The target was endoribonuclease YbeY from the unclassified Parcubacteria group.

Target sequence: MTAFRNLTKQKPPVLAWQKLKNYVLGGKYELSLVLAGDRLLKNLNKRYRKKNKSADILSFSLSKNQGEIFINLKRCRRDLAFFYIHGLLHLKGLSHGVKMKNKEEAIMKKFGIKNYGK

Starting nanobody (the binder), numbered sequentially along the chain rather than by an antibody scheme: QVQLQESGGGLVQAGGSLRLSCATSTHISSRYVMAWFRQAPGKEREFVAVLLGLGGVTDYANSVKNRFTISRDNAKNTVYLQMNSLKPEDTAVYYCAASRGDITARLPDGYDNWGQGTQVTVSS

The predicted pose of the binder on its target:
Amino acid sequence: MTAFRNLTKQKPPVLAWQKLKNYVLGGKYELSLVLAGDRLLKNLNKRYRKKNKSADILSFSLSKNQGEIFINLKRCRRDLAFFYIHGLLHLKGLSHGVKMKNKEEAIMKKFGIKNYGK
Amino acid sequence: QVQLQESGGGLVQAGGSLRLSCATSTHISSRYVMAWFRQAPGKEREFVAVLLGLGGVTDYANSVKNRFTISRDNAKNTVYLQMNSLKPEDTAVYYCAASRGDITARLPDGYDNWGQGTQVTVSS
Repeated sequence: MTAFRNLTKQKPPVLAWQKLKNYVLGGKYELSLVLAGDRLLKNLNKRYRKKNKSADILSFSLSKNQGEIFINLKRCRRDLAFFYIHGLLHLKGLSHGVKMKNKEEAIMKKFGIKNYGK
Repeated sequence: QVQLQESGGGLVQAGGSLRLSCATSTHISSRYVMAWFRQAPGKEREFVAVLLGLGGVTDYANSVKNRFTISRDNAKNTVYLQMNSLKPEDTAVYYCAASRGDITARLPDGYDNWGQGTQVTVSS
């Protein structure tokens, strides 16, 4: 199940949020998806990554079947689906690299999602 | 279905502090979002603070940032709003709200469980 939490004043685009989550993480995974702005992502990035700047996306694995994704809607609106898939793959256990990039592209093709900024 | 009851309101002088409590009728699972809203006479209900259930992340209205703190005590099934450096413009009825569904945190629309409210009056 995906619990959607919009902390911004903007409406998110329509996206297959639950279907993508189920495809990557499975139906038993409980995901909290948070759309936020620069201030929250900067604070989280500083607190948990020791960086004093805003981030595009942060993922936190809380247990085997529970996690959170925070997406900076202000910075990521144009490529929201890409950043969401990226976050899902991080929760799945993939690291940055060719394997993750290939899986991102494959998932985007499977779901008919355009990559506008990548 | 969760029942919410606010308490801790009252009359306080400007610069003072109050802590509001929101008792819940049962254990609130980590999937509940908890929030505080307030409504001054003649105004619409406005967002104050939100506490996300999973991960415990908080956010605040700009007007209360650095003065108010939302927190939770799971053992007591209670959510708190610590209000410091109170100003006359903080005078309002304060409402606790909850949602398990999809929400836009700053809007009341997605919150389907509300308390009856507690009055806070800040005198100059």

All structures and changes in binding described here were computed predictions, and none was checked by experiment.

## Design 1: positions 103 and 104

I103F+T104M ranked lower than the starting design, which remained the reference. In CDR3, Ile103 had hydrogen-bonded backbone to backbone with target Phe4 and Asn6 and rested against Arg5, while Thr104 only grazed target Asn6 and Thr8. The variant could not be placed reliably, perhaps because larger side chains disturbed this strand-like pairing.

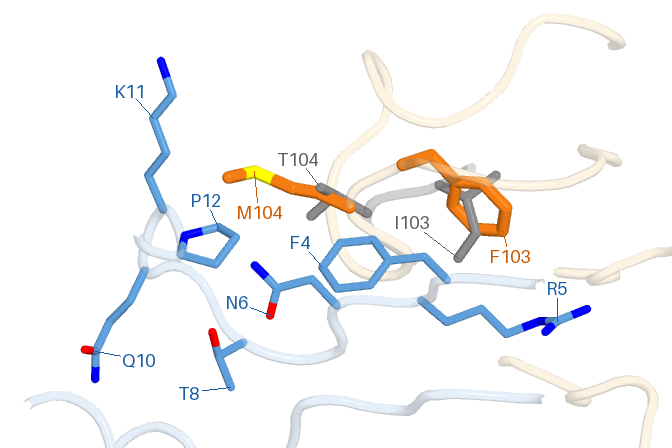
I103F+T104M near target Phe4, Arg5, Asn6 and Thr8, with old side chains gray, new ones orange and target residues blue. Throughout, dashed lines are the polar contacts of just the one model drawn; the text follows the consensus of the predictions, so the two can differ.

## Design 2: positions 54 and 110

With L54M+G110S the modelled interface improved greatly, and this became the reference. In CDR2, Met54 kept the leucine's contacts with target Ser32, Leu62 and Glu68 and added Gly67. CDR3 position 110 made no lasting contact before or after, but binder Arg106 gained a hydrogen bond to the backbone of target Leu7. Flexible methionine may have fitted the strands better, though this design alone could not separate the edits.

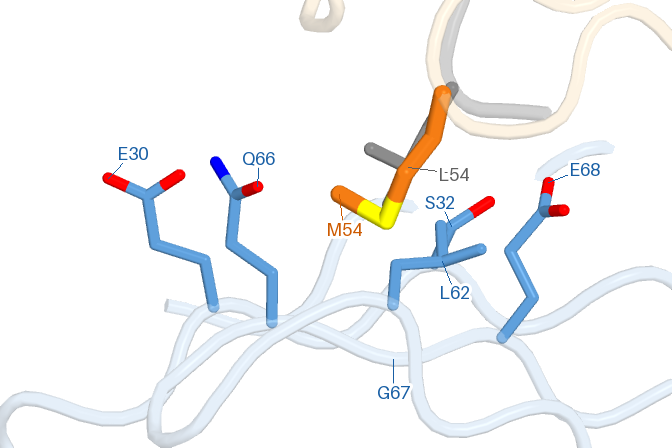
L54M beside target Ser32, Leu62, Gly67 and Glu68.

## Design 3: positions 100 and 102

R100E+D102Y was predicted to be very harmful and was dropped. In CDR3, Arg100 had only brushed target Arg5, whereas Asp102 lay against target Phe4 and hydrogen-bonded to its backbone. No dependable binding geometry emerged. Losing that bond was a plausible cause, but the charge reversal at 100 could also have mattered.

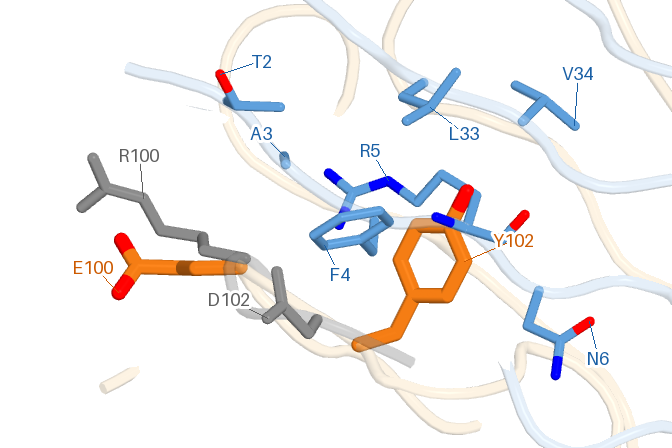
R100E+D102Y laid onto the reference pose, near target Phe4, Arg5 and Asn6.

## Design 4: positions 33, 52 and 103

V33D+L52I+I103R ranked far below the reference and was discarded. Val33 in CDR1, Leu52 in CDR2 and Ile103 in CDR3 had all touched target Arg5, with Leu52 also reaching Leu7, Val34 and Phe70. The variant's position was uncertain. Although aspartate can pair with arginine, adding charges to this nonpolar cluster may have been costly, especially a positive one beside target Arg5.

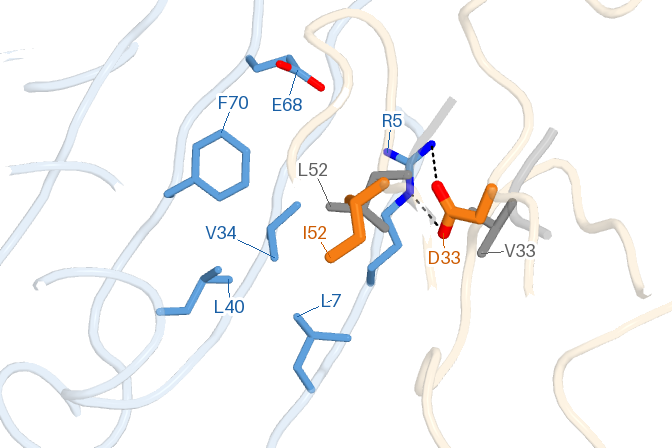
V33D and L52I near target Arg5, Leu7, Val34 and Phe70.

## Design 5: positions 57 and 104

V57I+T104D was predicted to destabilize the complex severely, so the reference stood. CDR2 Val57 had nestled against target Phe70 and the helical Leu40 and Leu44, and Thr104 against target Asn6. With no trustworthy model of the variant, crowding at 57 could not be distinguished from an unwelcome charge at 104.

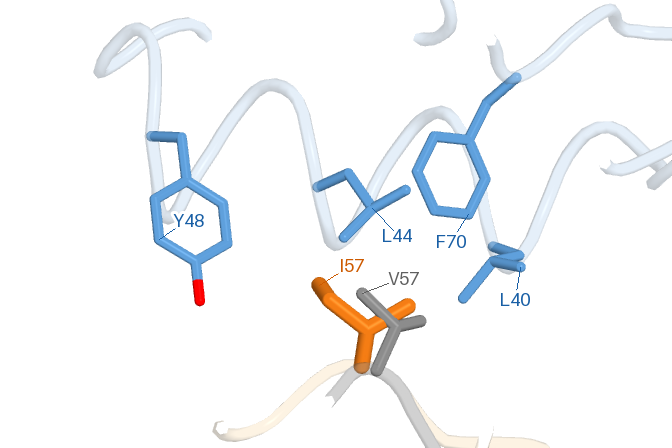
V57I laid onto the reference pose, near target Leu40, Leu44 and Phe70.

## Design 6: positions 55 and 101

The modelled interface deteriorated with G55R+G101S, and neither edit was kept. CDR2 Gly55 had made a backbone hydrogen bond to target Glu68; Arg55 formed a salt bridge with that residue and reached target Tyr48 and Phe60. However, CDR3 Ser101 lost the glycine's backbone bond to target Arg5. Binder Arg31, Leu52 and Met54 also lost touch with target Met1, Val34 and Ser32, respectively. These losses apparently outweighed an attractive new charge pair.

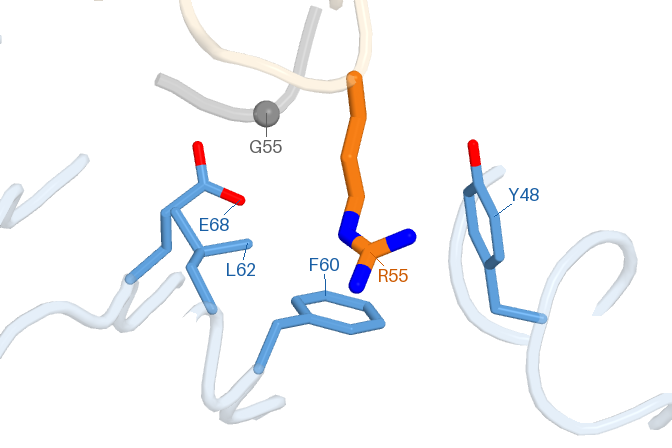
G55R among target Tyr48, Phe60, Leu62 and Glu68.

## Design 7: positions 59 and 104

D59F+T104L ranked much lower and was set aside. Phenylalanine could not replace the salt bridge between CDR2 Asp59 and target Arg39, and leucine removed the small polar Thr104 beside target Asn6. Either change might explain why the variant found no convincing placement.

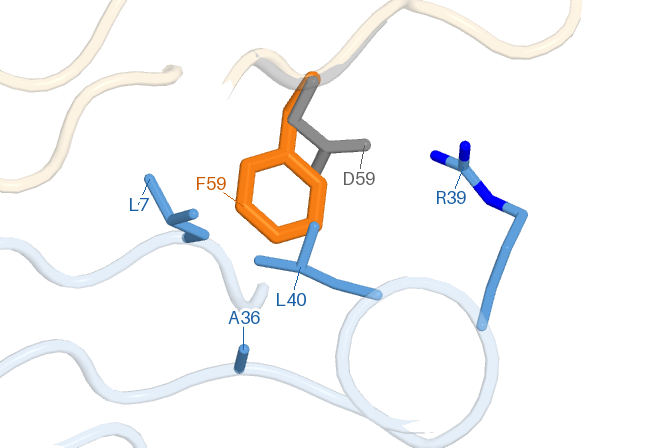
D59F laid onto the reference pose, near target Arg39 and Leu40.

## Design 8: positions 54, 58 and 103

M54W+T58L+I103V was predicted to be strongly harmful, leaving the reference unchanged. Met54 had fitted against target Ser32, Leu62, Gly67 and Glu68, CDR2 Thr58 had skimmed target Leu40, and Ile103 had paired with the target's first strand. The new arrangement was unresolved. Rigid tryptophan may have been too bulky, although the other edits could have contributed.

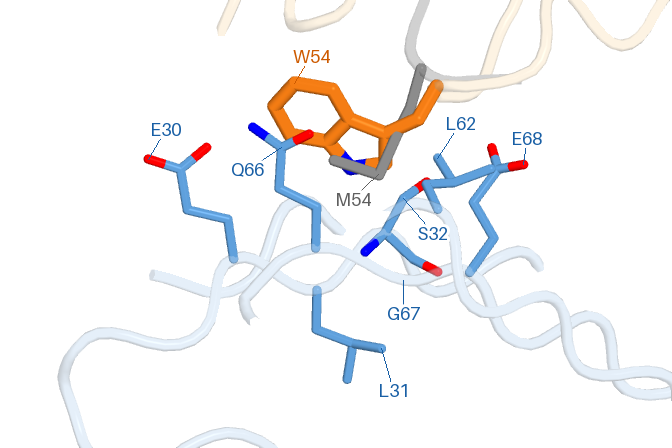
M54W near target Ser32, Leu62, Gly67 and Glu68.

## Design 9: position 54

M54L, restoring the original leucine, ranked lower, so methionine stayed. Leu54 still touched target Ser32, Leu62 and Glu68 but met Gln66 instead of Gly67. Because Ser110 was retained, this comparison showed that methionine itself contributed to the predicted gain in design 2. Its unbranched chain probably followed the surface more closely.

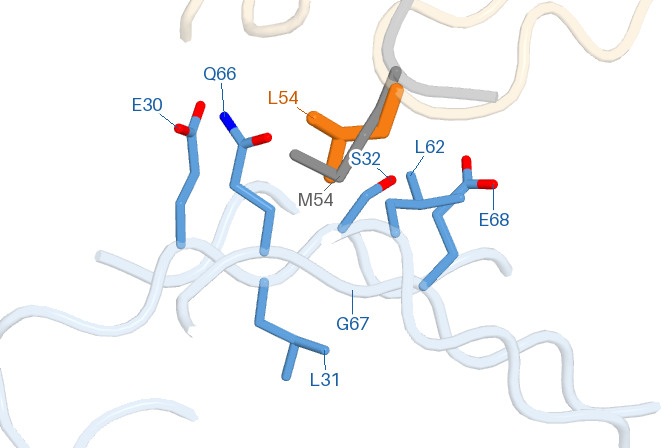
M54L beside target Ser32, Leu62, Gln66, Gly67 and Glu68.

## Design 10: position 50

V50F alone was predicted to destabilize the complex greatly and was rejected. CDR2 Val50 had made only glancing contact with target Leu7, and the variant could not be positioned with confidence. A light contact apparently did not mean there was room for an aromatic ring.

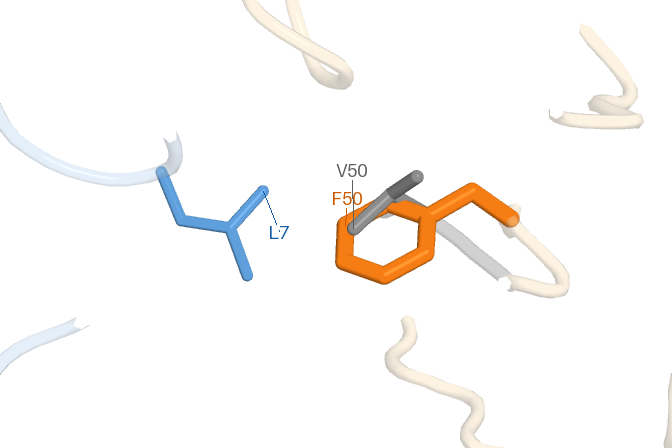
V50F beside target Leu7.

## Design 11: positions 57, 101 and 102

V57F+G101W+D102Y ranked far lower and was not retained. Aromatic rings replaced Val57 at the target's Leu40, Leu44 and Phe70 patch, along with Gly101 and Asp102, which had hydrogen-bonded to target Arg5 and Phe4, respectively. No reliable complex resulted. Crowding was a reasonable explanation, but no single edit could be blamed.

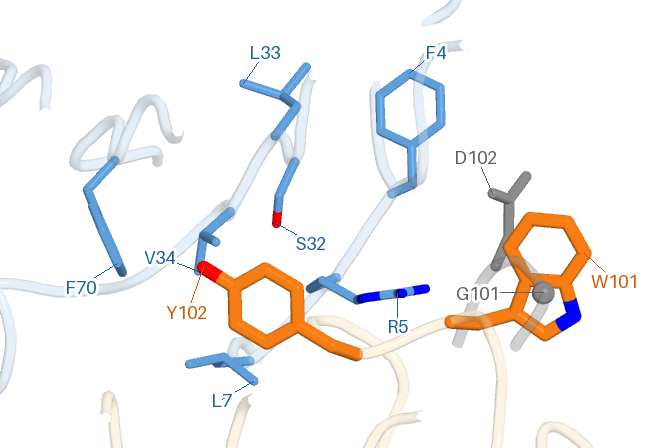
G101W+D102Y laid onto the reference pose, near target Phe4, Arg5 and Val34.

## Design 12: position 52

L52W was predicted to be very harmful, and the reference held. Leu52 had sat among target Arg5, Leu7, Val34 and Phe70, whereas the tryptophan variant had no well-defined placement. The site was largely hydrophobic, but probably too confined for so large a side chain.

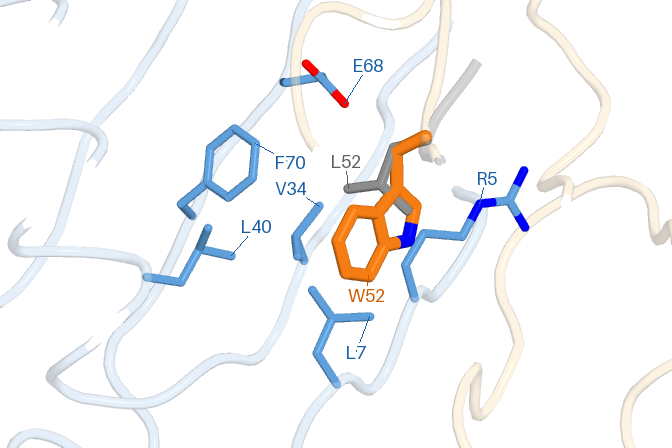
L52W laid onto the reference pose, among target Arg5, Leu7, Val34 and Phe70.

## Design 13: position 106

R106L was predicted to be helpful and became the reference. CDR3 Arg106 had hydrogen-bonded to the backbone of target Leu7 and leaned against Lys9; leucine kept only the Lys9 contact. The contacts alone did not explain the gain. Possibly leucine relieved repulsion between positive charges while still covering the lysine's hydrocarbon stem.

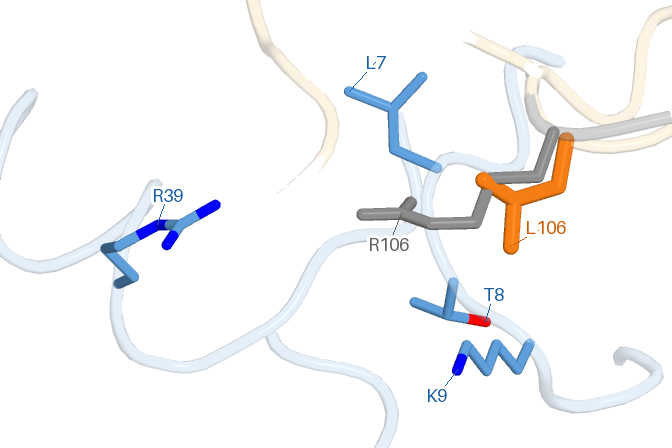
R106L beside target Leu7, Thr8 and Lys9.

## Design 14: position 33

V33T ranked lower and was not adopted here. Threonine turned the valine's nonpolar contact with target Arg5 into a hydrogen bond, while binder Leu52 lost contact with target Phe70. In this setting, the new bond seemingly did not repay the lost packing.

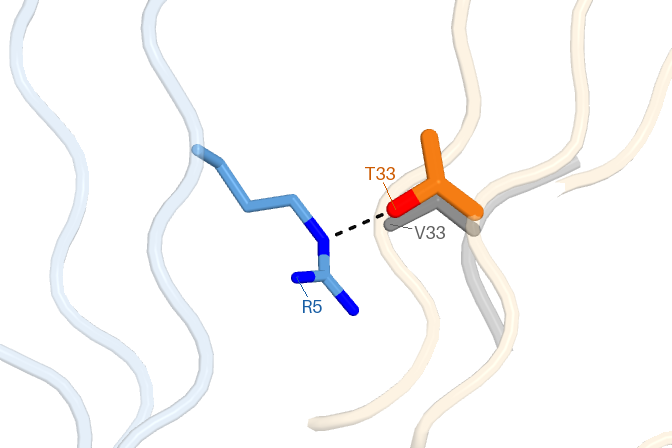
V33T beside target Arg5.

## Design 15: positions 33, 52 and 55

With V33T+L52A+G55L the modelled interface improved, and all three edits entered the reference. Thr33 again hydrogen-bonded to target Arg5. Ala52 gave up target Val34 and Phe70 and only brushed Arg5 and Leu7. Leu55 now covered target Phe60 and Phe70, which the glycine had not reached, and both it and binder Met54 made backbone hydrogen bonds to target Glu68. Binder Gly101 lost its bond to target Arg5, and Thr104 its contact with target Asn6.

Since V33T alone had ranked lower, the gain presumably depended on one or both CDR2 edits. Leu55 may have taken over the hydrophobic role of Leu52, but neither edit was tested alone.

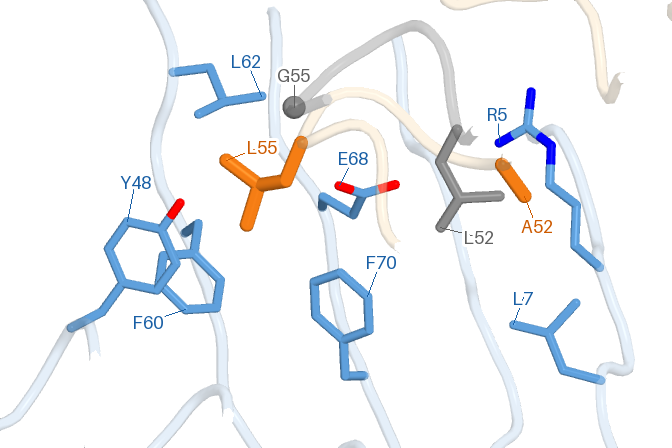
L52A+G55L near target Arg5, Leu7, Phe60, Glu68 and Phe70.

## Design 16: positions 53, 54 and 102

G53P+M54R+D102N was predicted to destabilize the complex markedly and was abandoned. CDR2 Gly53 had lightly touched target Arg5, Ser32 and Glu68, Met54 had spanned target Glu30, Ser32, Leu62 and Glu68, and Asp102 had bonded to the backbone of target Phe4. The variant gave no credible arrangement despite offering arginine to the nearby glutamates. Proline may have distorted the loop, or either other edit may have disrupted an anchor.

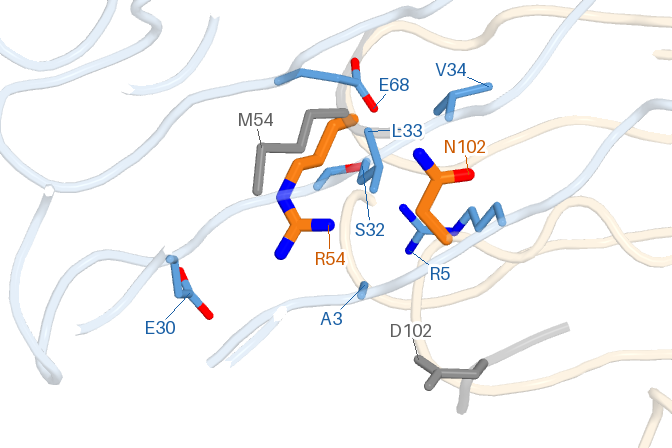
M54R+D102N laid onto the reference pose, near target Arg5, Glu30, Ser32 and Glu68.

## Design 17: positions 31 and 59

R31S+D59E was predicted to be harmless but no better, so the reference was kept. In CDR1, Ser31 preserved the backbone hydrogen bond to target Arg5 but lost the arginine's salt bridge with target Glu30. Glu59 maintained the salt bridge with target Arg39 and added contacts with Leu7 and Leu40. The edits may have offset each other, or each may have mattered little.

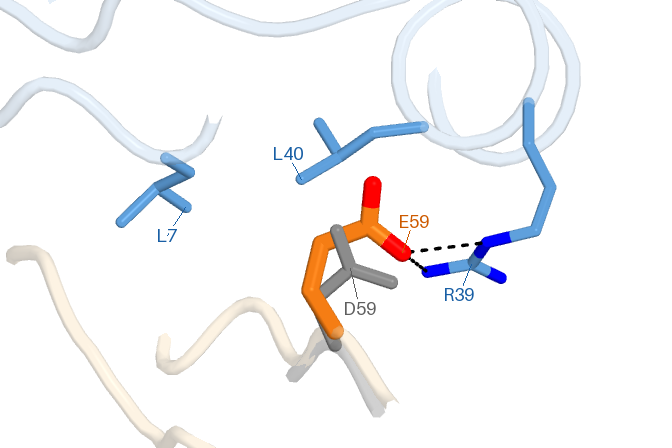
D59E beside target Leu7, Arg39 and Leu40.

## What the predictions favored

Design 15 was the best overall, carrying V33T+L52A+L54M+G55L+R106L+G110S. It ranked far above the start, and its interface was predicted with moderate confidence.

Final sequence: QVQLQESGGGLVQAGGSLRLSCATSTHISSRYTMAWFRQAPGKEREFVAVLAGMLGVTDYANSVKNRFTISRDNAKNTVYLQMNSLKPEDTAVYYCAASRGDITALLPDSYDNWGQGTQVTVSS

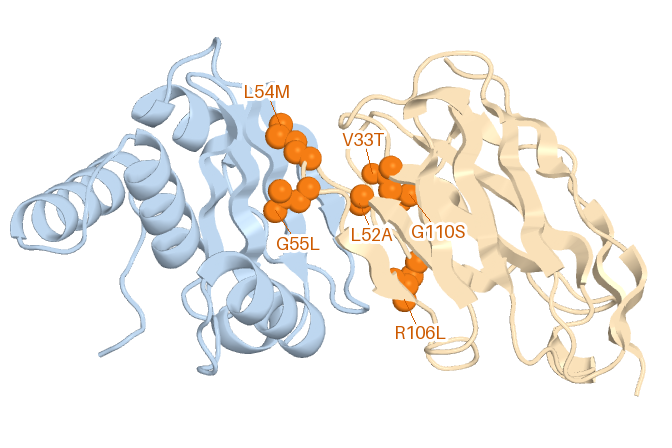
The whole final complex, with the target pale blue, the binder pale orange and side chains that differ from the start as orange spheres.

The predictions favored a binder that gripped the target's first strand, Phe4 to Asn6, through backbone hydrogen bonds. Binder Asp102, Ile103 and Ala105 did this from CDR3, while Ser30, Arg31 and Thr33 in CDR1 bonded to target Arg5. Every design that altered positions 101 to 104 ranked lower, though always with several edits at once.

In CDR2, the models favored medium-sized hydrophobic side chains: flexible Met54 over target Ser32 and Leu62, Val57 against target Leu40 and Phe70, and Leu55 against target Phe60 and Phe70, the last accompanied by Ala52 and Thr33. Binder position 59 suited an acidic residue facing target Arg39, and position 106 preferred leucine to arginine beside target Lys9.

The clearest things to avoid were large aromatic side chains at binder positions 50 and 52. The predictions also argued against adding a hydrogen bond or salt bridge at the expense of the surrounding packing.